The surface this nanobody covers is made of two helices, a short strand and the loops beside them, where hydrophobic side chains lie among charged ones. It belongs to acetyl-CoA carboxylase from Lactobacillaceae, and the sequence shown may be a single domain.

Target: MNSDFRIIIQRIEKYFTRRRDTEYYLQVVNDQYDETYNFFINIRPRNQRMHSIPLHTVENYRLSYLEKLINKIMEQYQFSITYDGFVGLRWPMNQELIQKRRHKDE

Starting nanobody: QLQLVESGGGLVQAGGSMRLSCAASGFISGYTMGWHRQAPGKQRELVAKIVADITFYDDSVKGRFTISRDNTKNTVYLQMNSLKVEDTAVYYCAAGRIVGNRLYDYWGQGTQVTVSS

Predicted complex (target, then binder):
């Protein structure tokens, strides 16, 4: 956990700038073929297209590990998070559905 | 509302050391804590910041300054070694947190550091 967390934080701080009218959110992609969790920071300056910047690929392919990693990141940044490739999956500790939590009850 | 109070500034000779402290009125866990400085006639600049236990430094102070924090005391420190006249400035403690796409930040009143040759 510490090396994945450290890399993600270091890369967020490299790309995150204090700009007005810019939206930032985290995207986590479940790559079922490579068995990895791929992290991106999505940046949308006002009236511009969204840009996705890869942060890190997490090779520890356990949902319990991912849940702890996300919780630790959220302690530092309360980003909005989008999850892709997690349909039907639940977080092991809180038992909530992972994908589409902000758009509908799942 | 988080309140920040700096202490430890003063006069020091070049080559000397000084430790700044920043006491917070509440929990600092979950904040990016940092030190900024502003020399006369210049813009305020980031000196160092700490996110969790990960530290970041401006190139001008790297190797000489160390930021640290004690979450149980809600206190952030800046250890300044090998001080130069160019380090003379008002040093500000800052706390930042991002919620959604909004930055919330809080600033201390500043403490003067004067390095004499």
């Amino acid at each position: 956990m510490n090396s994945d967390f450290r890399i993600i934080i270091q890369r967020i701080e490299k790309y995150f700038t204090r700009r007005r009218d810019t939206e930032y959110y985290l995207q986590v992609v479940n790559d079922q073929y490579d068995e990895t969790y791929n992290f991106f920071i999505n940046i949308r300056p006002r009236n511009q297209r969204m840009h996705s910047i890869p942060l890190h690929t997490v090779e520890n392919y356990r949902l319990s590990y991912l849940e702890k990693l996300i919780n630790k990141i959220m302690e530092q940044y309360q980003f909005s998070i989008t999850y892709d490739g997690f349909v039907g999956l639940r977080w092991p500790m809180n038992q909530e559905l992972i994908q589409k939590r902000r758009h509908k009850d799942e | 509302q988080l309140q920040l109070v700096e202490s430890g500034g003063g006069l020091v000779q070049a080559g000397g050391s000084m430790r700044l402290s920043c006491a917070a009125s509440g929990f600092i866990s979950g904040y990016t804590m940092g030190w900024h400085r502003q020399a006369p006639g210049k813009q305020r600049e980031l000196v160092a910041k700490i996110v969790a236990d990960i530290t970041f430094y401006d190139d001008s102070v790297k190797g000489r300054f160390t930021i640290s924090r004690d979450n149980t005391k809600n206190t952030v420190y800046l250890q300044m070694n090998s001080l130069k006249v160019e380090d003379t400035a008002v040093y500000y403690c800052a706390a930042g947190r991002i919620v959604g796409n909004r930055l919330y930040d809080y600033w201390g009143q500043g403490t003067q550091v004067t390095v004499s040759s």

Numbering runs sequentially along each chain. At the start, the binder's CDR2 loop lies across the target helix bearing I9 and E13, while CDR3 reaches target F16, R18 and Q78. Each mutant is compared with the parent sequence, the best design so far. All structures and effects here are computed predictions, and real binding may differ.

## Mutant 1

Problem: What happens with F56R in CDR2 and G100H in CDR3?

Solution: Predicted binding is greatly reduced, and the binder cannot be placed reliably. In the parent, F56 rests against target Q10 and E13, and the G100 backbone hydrogen bonds to that of target Q78. Losing the flat ring or crowding the backbone pairing could be responsible.

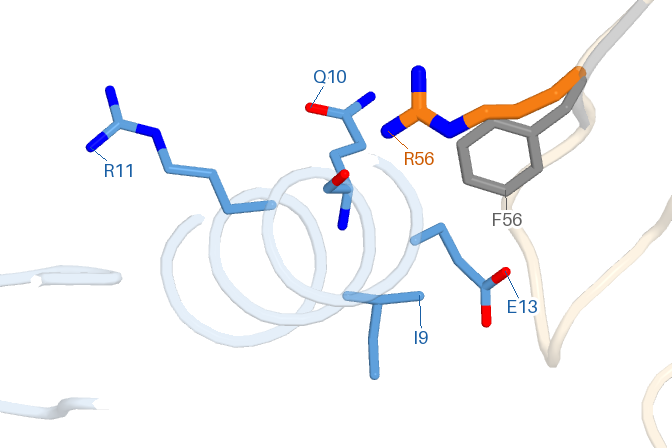
F56R laid onto the parent's pose near target I9, Q10 and E13, with the old side chain gray, the new one orange and target residues blue. Throughout, dashed lines are the polar contacts of just the one model drawn; the text follows the consensus of the predictions, so the two can differ.

## Mutant 2

Problem: How does the design respond to G30H in CDR1 and L103F in CDR3?

Solution: It is predicted to bind better and becomes the parent sequence. Where G30 only grazed the target, H30 lies against target E75 and hydrogen bonds to its backbone. F103 extends leucine's contact with target R18 to F16 and R19, and binder S29 gains a backbone hydrogen bond to target Q76. Either new ring may help by filling unused space.

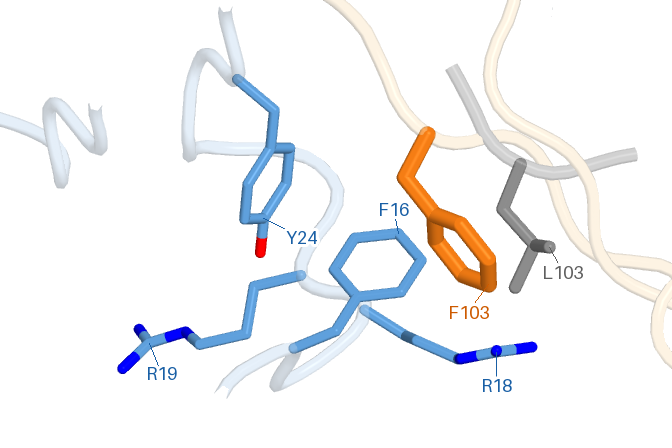
L103F beside target F16, R18 and R19.

## Mutant 3

Problem: What follows from T32R in CDR1 and V51T in CDR2?

Solution: The pair is expected to hurt badly, leaving no dependable pose. T32 only skims target E13, but V51 nestles among target I9, E13, Q76 and Y77. Threonine has valine's shape, yet its hydroxyl may suit this partly hydrophobic site poorly. The long arginine may also be hard to fit.

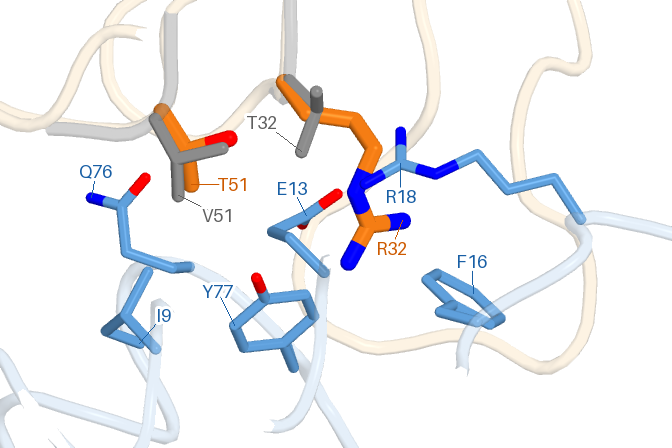
V51T and T32R laid onto the parent's pose near target I9, E13, R18 and Y77.

## Mutant 4

Problem: Do G100N and F103L, both in CDR3, change the prediction?

Solution: Predicted binding is essentially unchanged, so the parent stays. N100 gives up glycine's backbone hydrogen bonds with target Q78 and S80, L103 loses target R19, and some CDR2 contacts slip. New hydrogen bonds from binder N101 to target S80 may compensate.

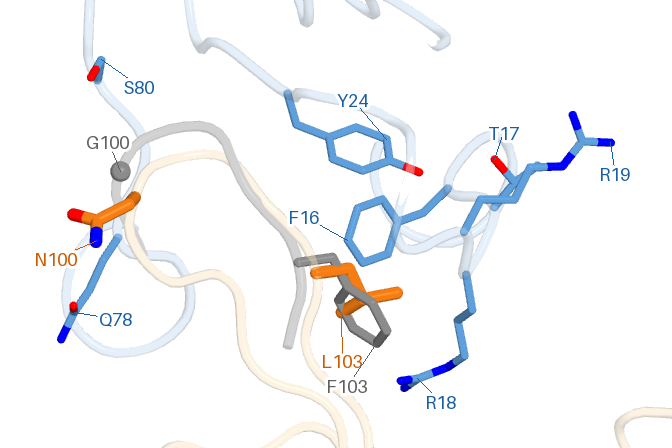
F103L and G100N with target F16, R18, Q78 and S80.

## Mutant 5

Problem: What if V51L in CDR2 joins R97K and V99Y in CDR3?

Solution: The edits are predicted to destabilize the complex severely, and no reliable structure emerges. R97 and V99 hardly reach target Q78, whereas V51 sits between the target helices. Crowding by the larger leucine is plausible, though the edits cannot be separated.

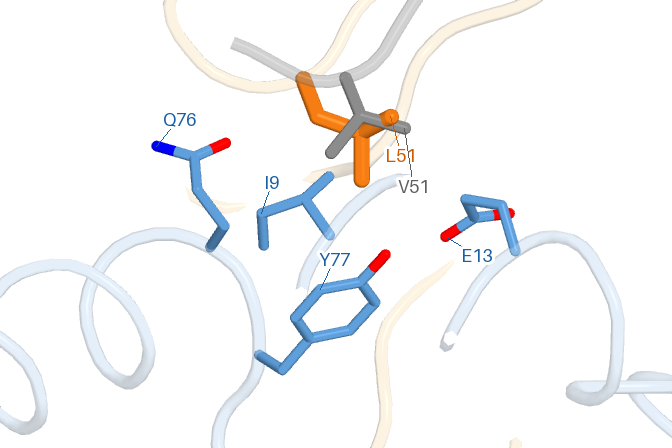
V51L among target I9, E13, Q76 and Y77.

## Mutant 6

Problem: How do Y31R in CDR1 and F103I in CDR3 fare?

Solution: This mutant is predicted to bind far worse, and its placement is uncertain. Y31 only brushes target Q76, while F103 covers target F16, R18 and R19. Leucine is tolerated at 103 in mutant 4, so the trouble may be isoleucine's branching near the backbone or the new charge at 31.

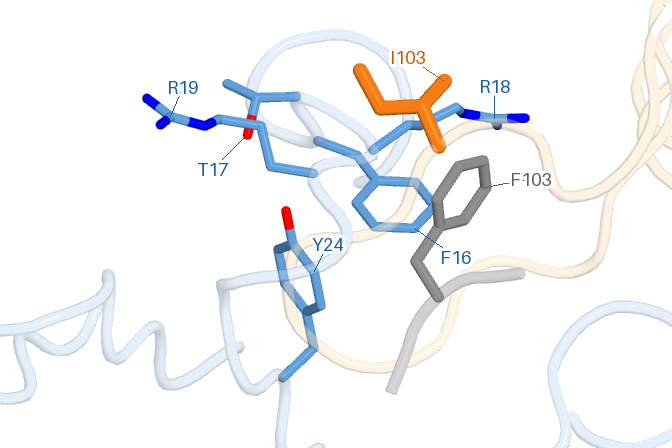
F103I laid onto the parent's pose beside target F16, R18 and R19.

## Mutant 7

Problem: What is the effect of S29G in CDR1 with F103L and D105R in CDR3?

Solution: Predicted binding is reduced. G29 keeps the backbone hydrogen bond to target Q76, but L103 contacts only target R18, and the salt bridge from D105 to target R20 disappears. R105 finds no steady partner, plausibly because this arginine-rich target loop disfavors more positive charge.

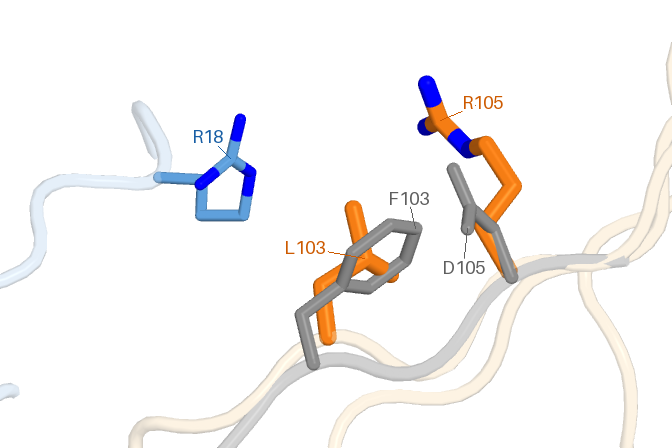
F103L and D105R near target R18, with the parent laid onto the new pose.

## Mutant 8

Problem: What comes of placing leucines in CDR3 through I98L and F103L?

Solution: They are expected to hurt. L98 retains target F16, F79 and the backbone pairing with Q78, but loses target Y24. L103 loses target R19, and binder V51 loses target Y77. Given mutant 4's tolerance of F103L, the altered shape at 98 is the likelier cause.

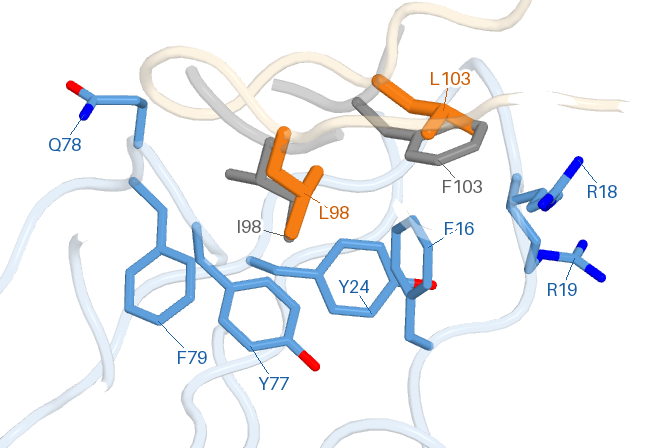
I98L and F103L with target F16, R18, Y24 and F79.

## Mutant 9

Problem: How do the CDR3 edits V99I and D105H affect the complex?

Solution: They are predicted to destabilize it. Residue 99 remains at the fringe of target Q78, while H105 trades a salt bridge with target R20 for a glancing contact. As in mutant 7, losing the negative charge seems costly.

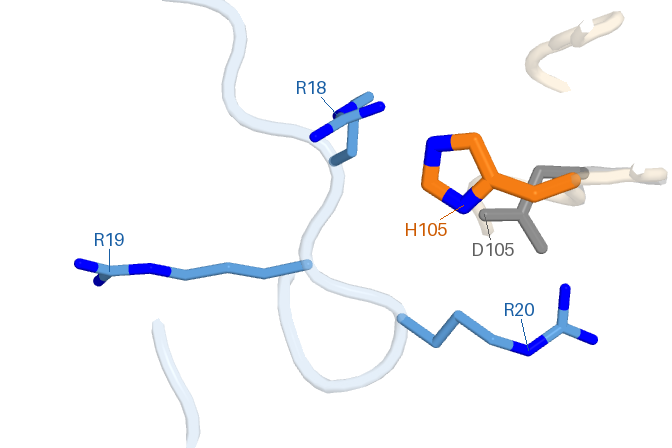
D105H beside target R18, R19 and R20.

## Mutant 10

Problem: What happens when S29Y in CDR1 accompanies V99I in CDR3?

Solution: Predicted binding is improved, and both edits enter the parent sequence. Y29 keeps the backbone hydrogen bond to target Q76 and adds packing and hydrogen bonds with target E75 and Q76. Binder I98 also picks up target Y77. Since I99 still makes little contact, tyrosine's ring and hydroxyl are the likelier source of the gain.

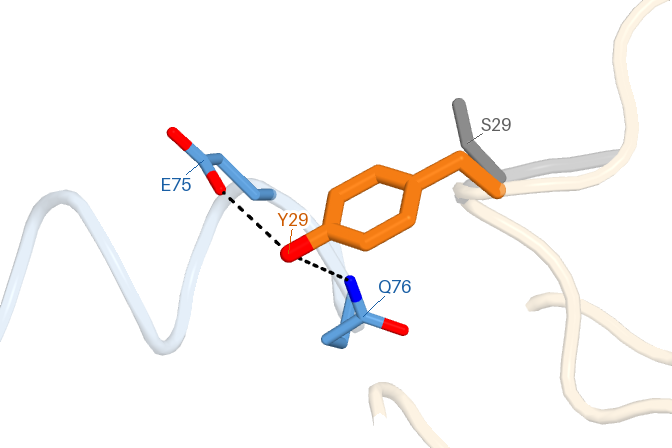
S29Y beside target E75 and Q76.

## Mutant 11

Problem: What do the neighboring CDR3 edits G100N and N101T do?

Solution: They are expected to hurt greatly. N100 keeps its backbone pairing with target Q78 but loses that with S80. T101 still touches target E23 but lacks asparagine's hydrogen bonds to target Y24 and Y25. Salt bridges from binder R102 to target E23 and binder D105 to target R18 also vanish, suggesting a wider shift of the loop.

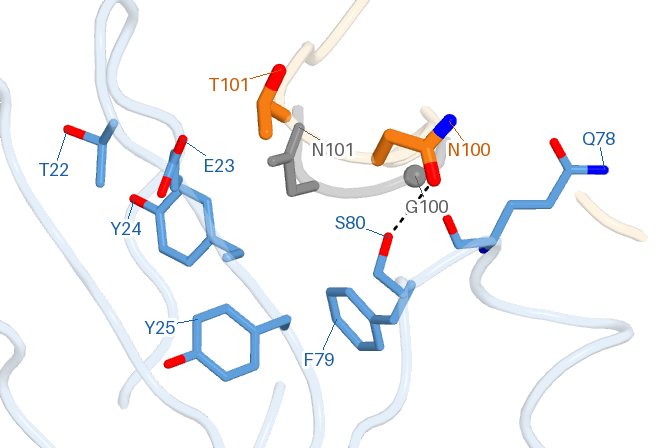
G100N and N101T with target E23, Y24, Y25, Q78 and S80.

## Mutant 12

Problem: How does CDR3 take the aromatic edits G96Y and R102W?

Solution: The mutant is predicted to bind worse. Y96 leans on target R18, and W102 spreads along target R20 through E23, but arginine's salt bridge to that glutamate is gone. Binder V51 and A52 also lose contact with target Y77 and Q76, respectively. The added surface apparently fails to repay these losses.

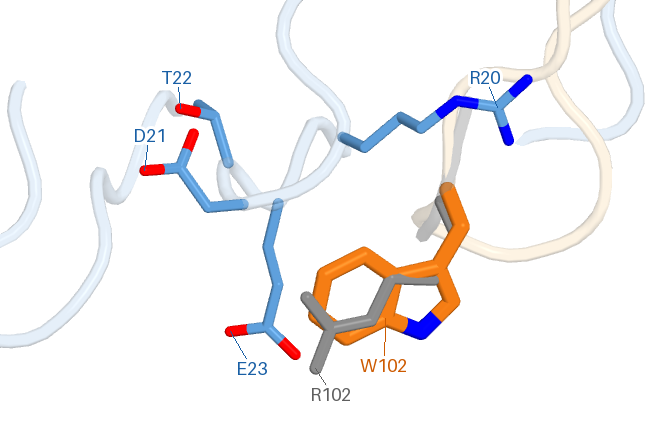
R102W along target R20, D21, T22 and E23.

## Mutant 13

Problem: What results from Y29S in CDR1 with G100N and N101T in CDR3?

Solution: Predicted binding is sharply reduced, with no trustworthy pose to inspect. The edits repeat mutant 11 and also remove the ring that lies on target E75 and Q76, so both loops may lose their hold.

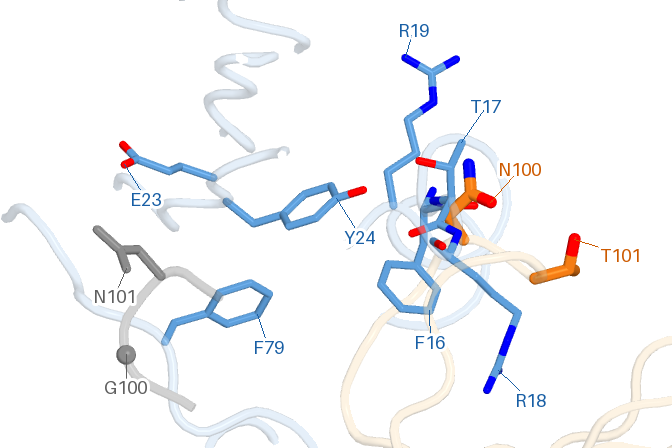
G100N and N101T laid onto the parent's pose, with target F16, R18, E23 and Y24.

## Mutant 14

Problem: Where do F56L in CDR2 and I98T in CDR3 lead?

Solution: They are predicted to destabilize the complex strongly, and its arrangement becomes uncertain. In the parent, I98 sits among target F16, Y24, Y77 and F79, an aromatic cluster likely to suit a smaller, polar threonine poorly. Removing the F56 ring from target Q10 and E13 may contribute too.

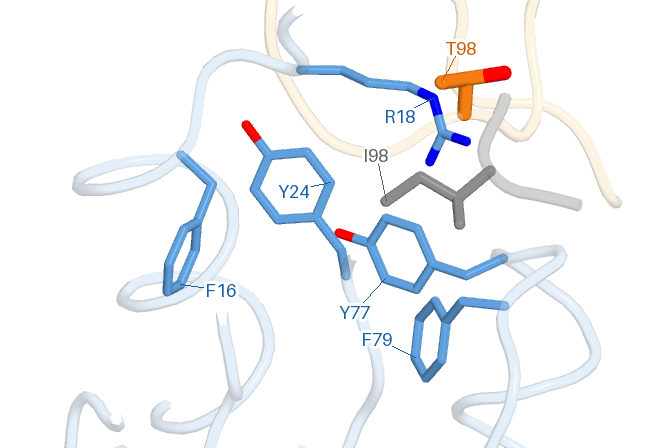
I98T among target F16, Y24, Y77 and F79.

## Mutant 15

Problem: What about Y29S, V51A and G100N, one edit in each CDR?

Solution: This combination is predicted to bind far worse. S29 scarcely reaches target Q76, and A51 keeps target E13 while losing I9, Q76 and Y77. N100 loses the backbone bond to target S80. New hydrogen bonds elsewhere, including binder T32 to target E13, do not appear to replace the lost packing.

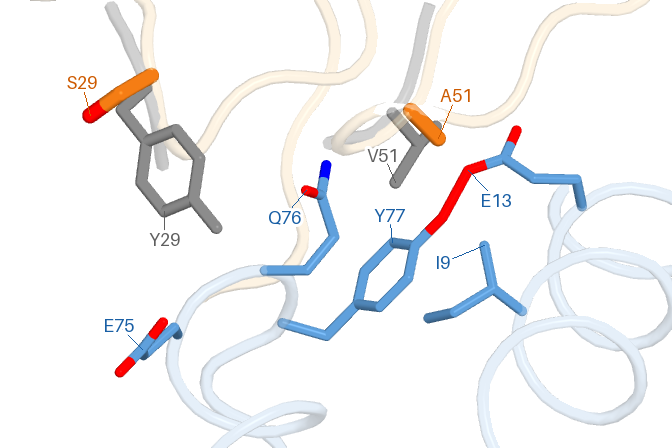
V51A and Y29S with target I9, E13, E75, Q76 and Y77.

## Mutant 16

Problem: How do G96Y, I99V and N101T act together in CDR3?

Solution: They are expected to help, and all are carried into the parent sequence. Y96 and binder T32 now press on target R18, with T32 also hydrogen bonding to it, although binder D105 loses its bridge to that arginine. T101 lies along target E23, Y24 and Y25 and preserves the backbone bond with Y24, while V99 stays peripheral. G96Y and N101T each appeared in poorer mutants, so context seems to matter: here binder G100 and R102 are intact.

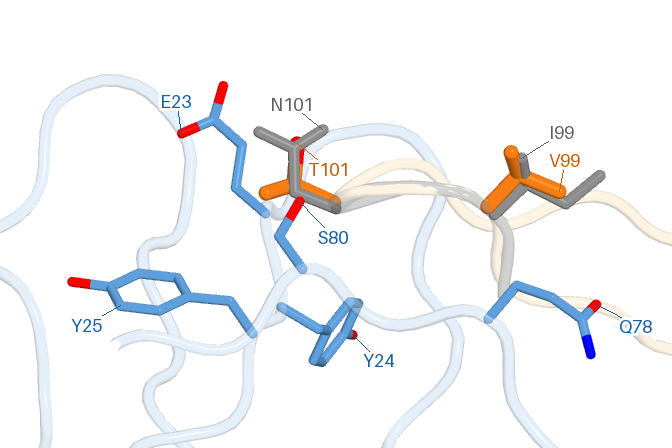
N101T and I99V with target E23, Y24, Y25 and Q78.

## Mutant 17

Problem: What is the effect of H30G in CDR1 and I98L in CDR3?

Solution: Predicted binding is much reduced. G30 loses histidine's packing and hydrogen bond at target E75, L98 loses target Y77, and binder T32 no longer rests on target R18. Both edits may contribute, in keeping with mutants 2 and 8.

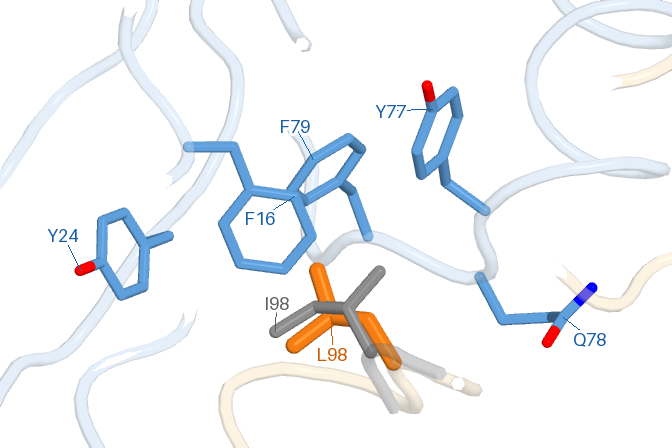
I98L among target F16, Y24, Y77, Q78 and F79.

## What the target favors

Mutant 16 is the best design overall. It carries S29Y, G30H, G96Y, N101T and L103F, and is predicted to bind far better than the start.

Final nanobody: QLQLVESGGGLVQAGGSMRLSCAASGFIYHYTMGWHRQAPGKQRELVAKIVADITFYDDSVKGRFTISRDNTKNTVYLQMNSLKVEDTAVYYCAAYRIVGTRFYDYWGQGTQVTVSS

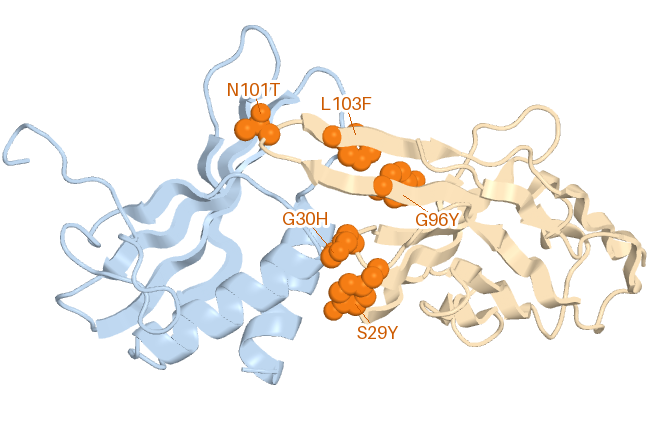
The whole final complex, with the target pale blue, the binder pale orange and side chains that differ from the start as orange spheres.

The predictions favor a closely fitted hydrophobic center: binder V51 between the target helices, F56 against target Q10 and E13, and I98 among target F16, Y77 and F79. They also favor CDR3 backbone pairing, through glycine at 100 with target Q78 and S80, and through threonine or asparagine at 101 with target Y24.

Around this center, the preferred designs put hydrogen-bonding rings at binder 29 and 30 against target E75 and Q76, and aromatic rings at 96 and 103 beside target R18. They keep aspartate at 105 near target R20, along with arginine at 102.

Changes to avoid include resizing binder 51, reshaping 98, making either polar, removing the ring at 56 and giving up the negative charge at 105. Because every mutant combines edits, these preferences for individual positions remain inferences.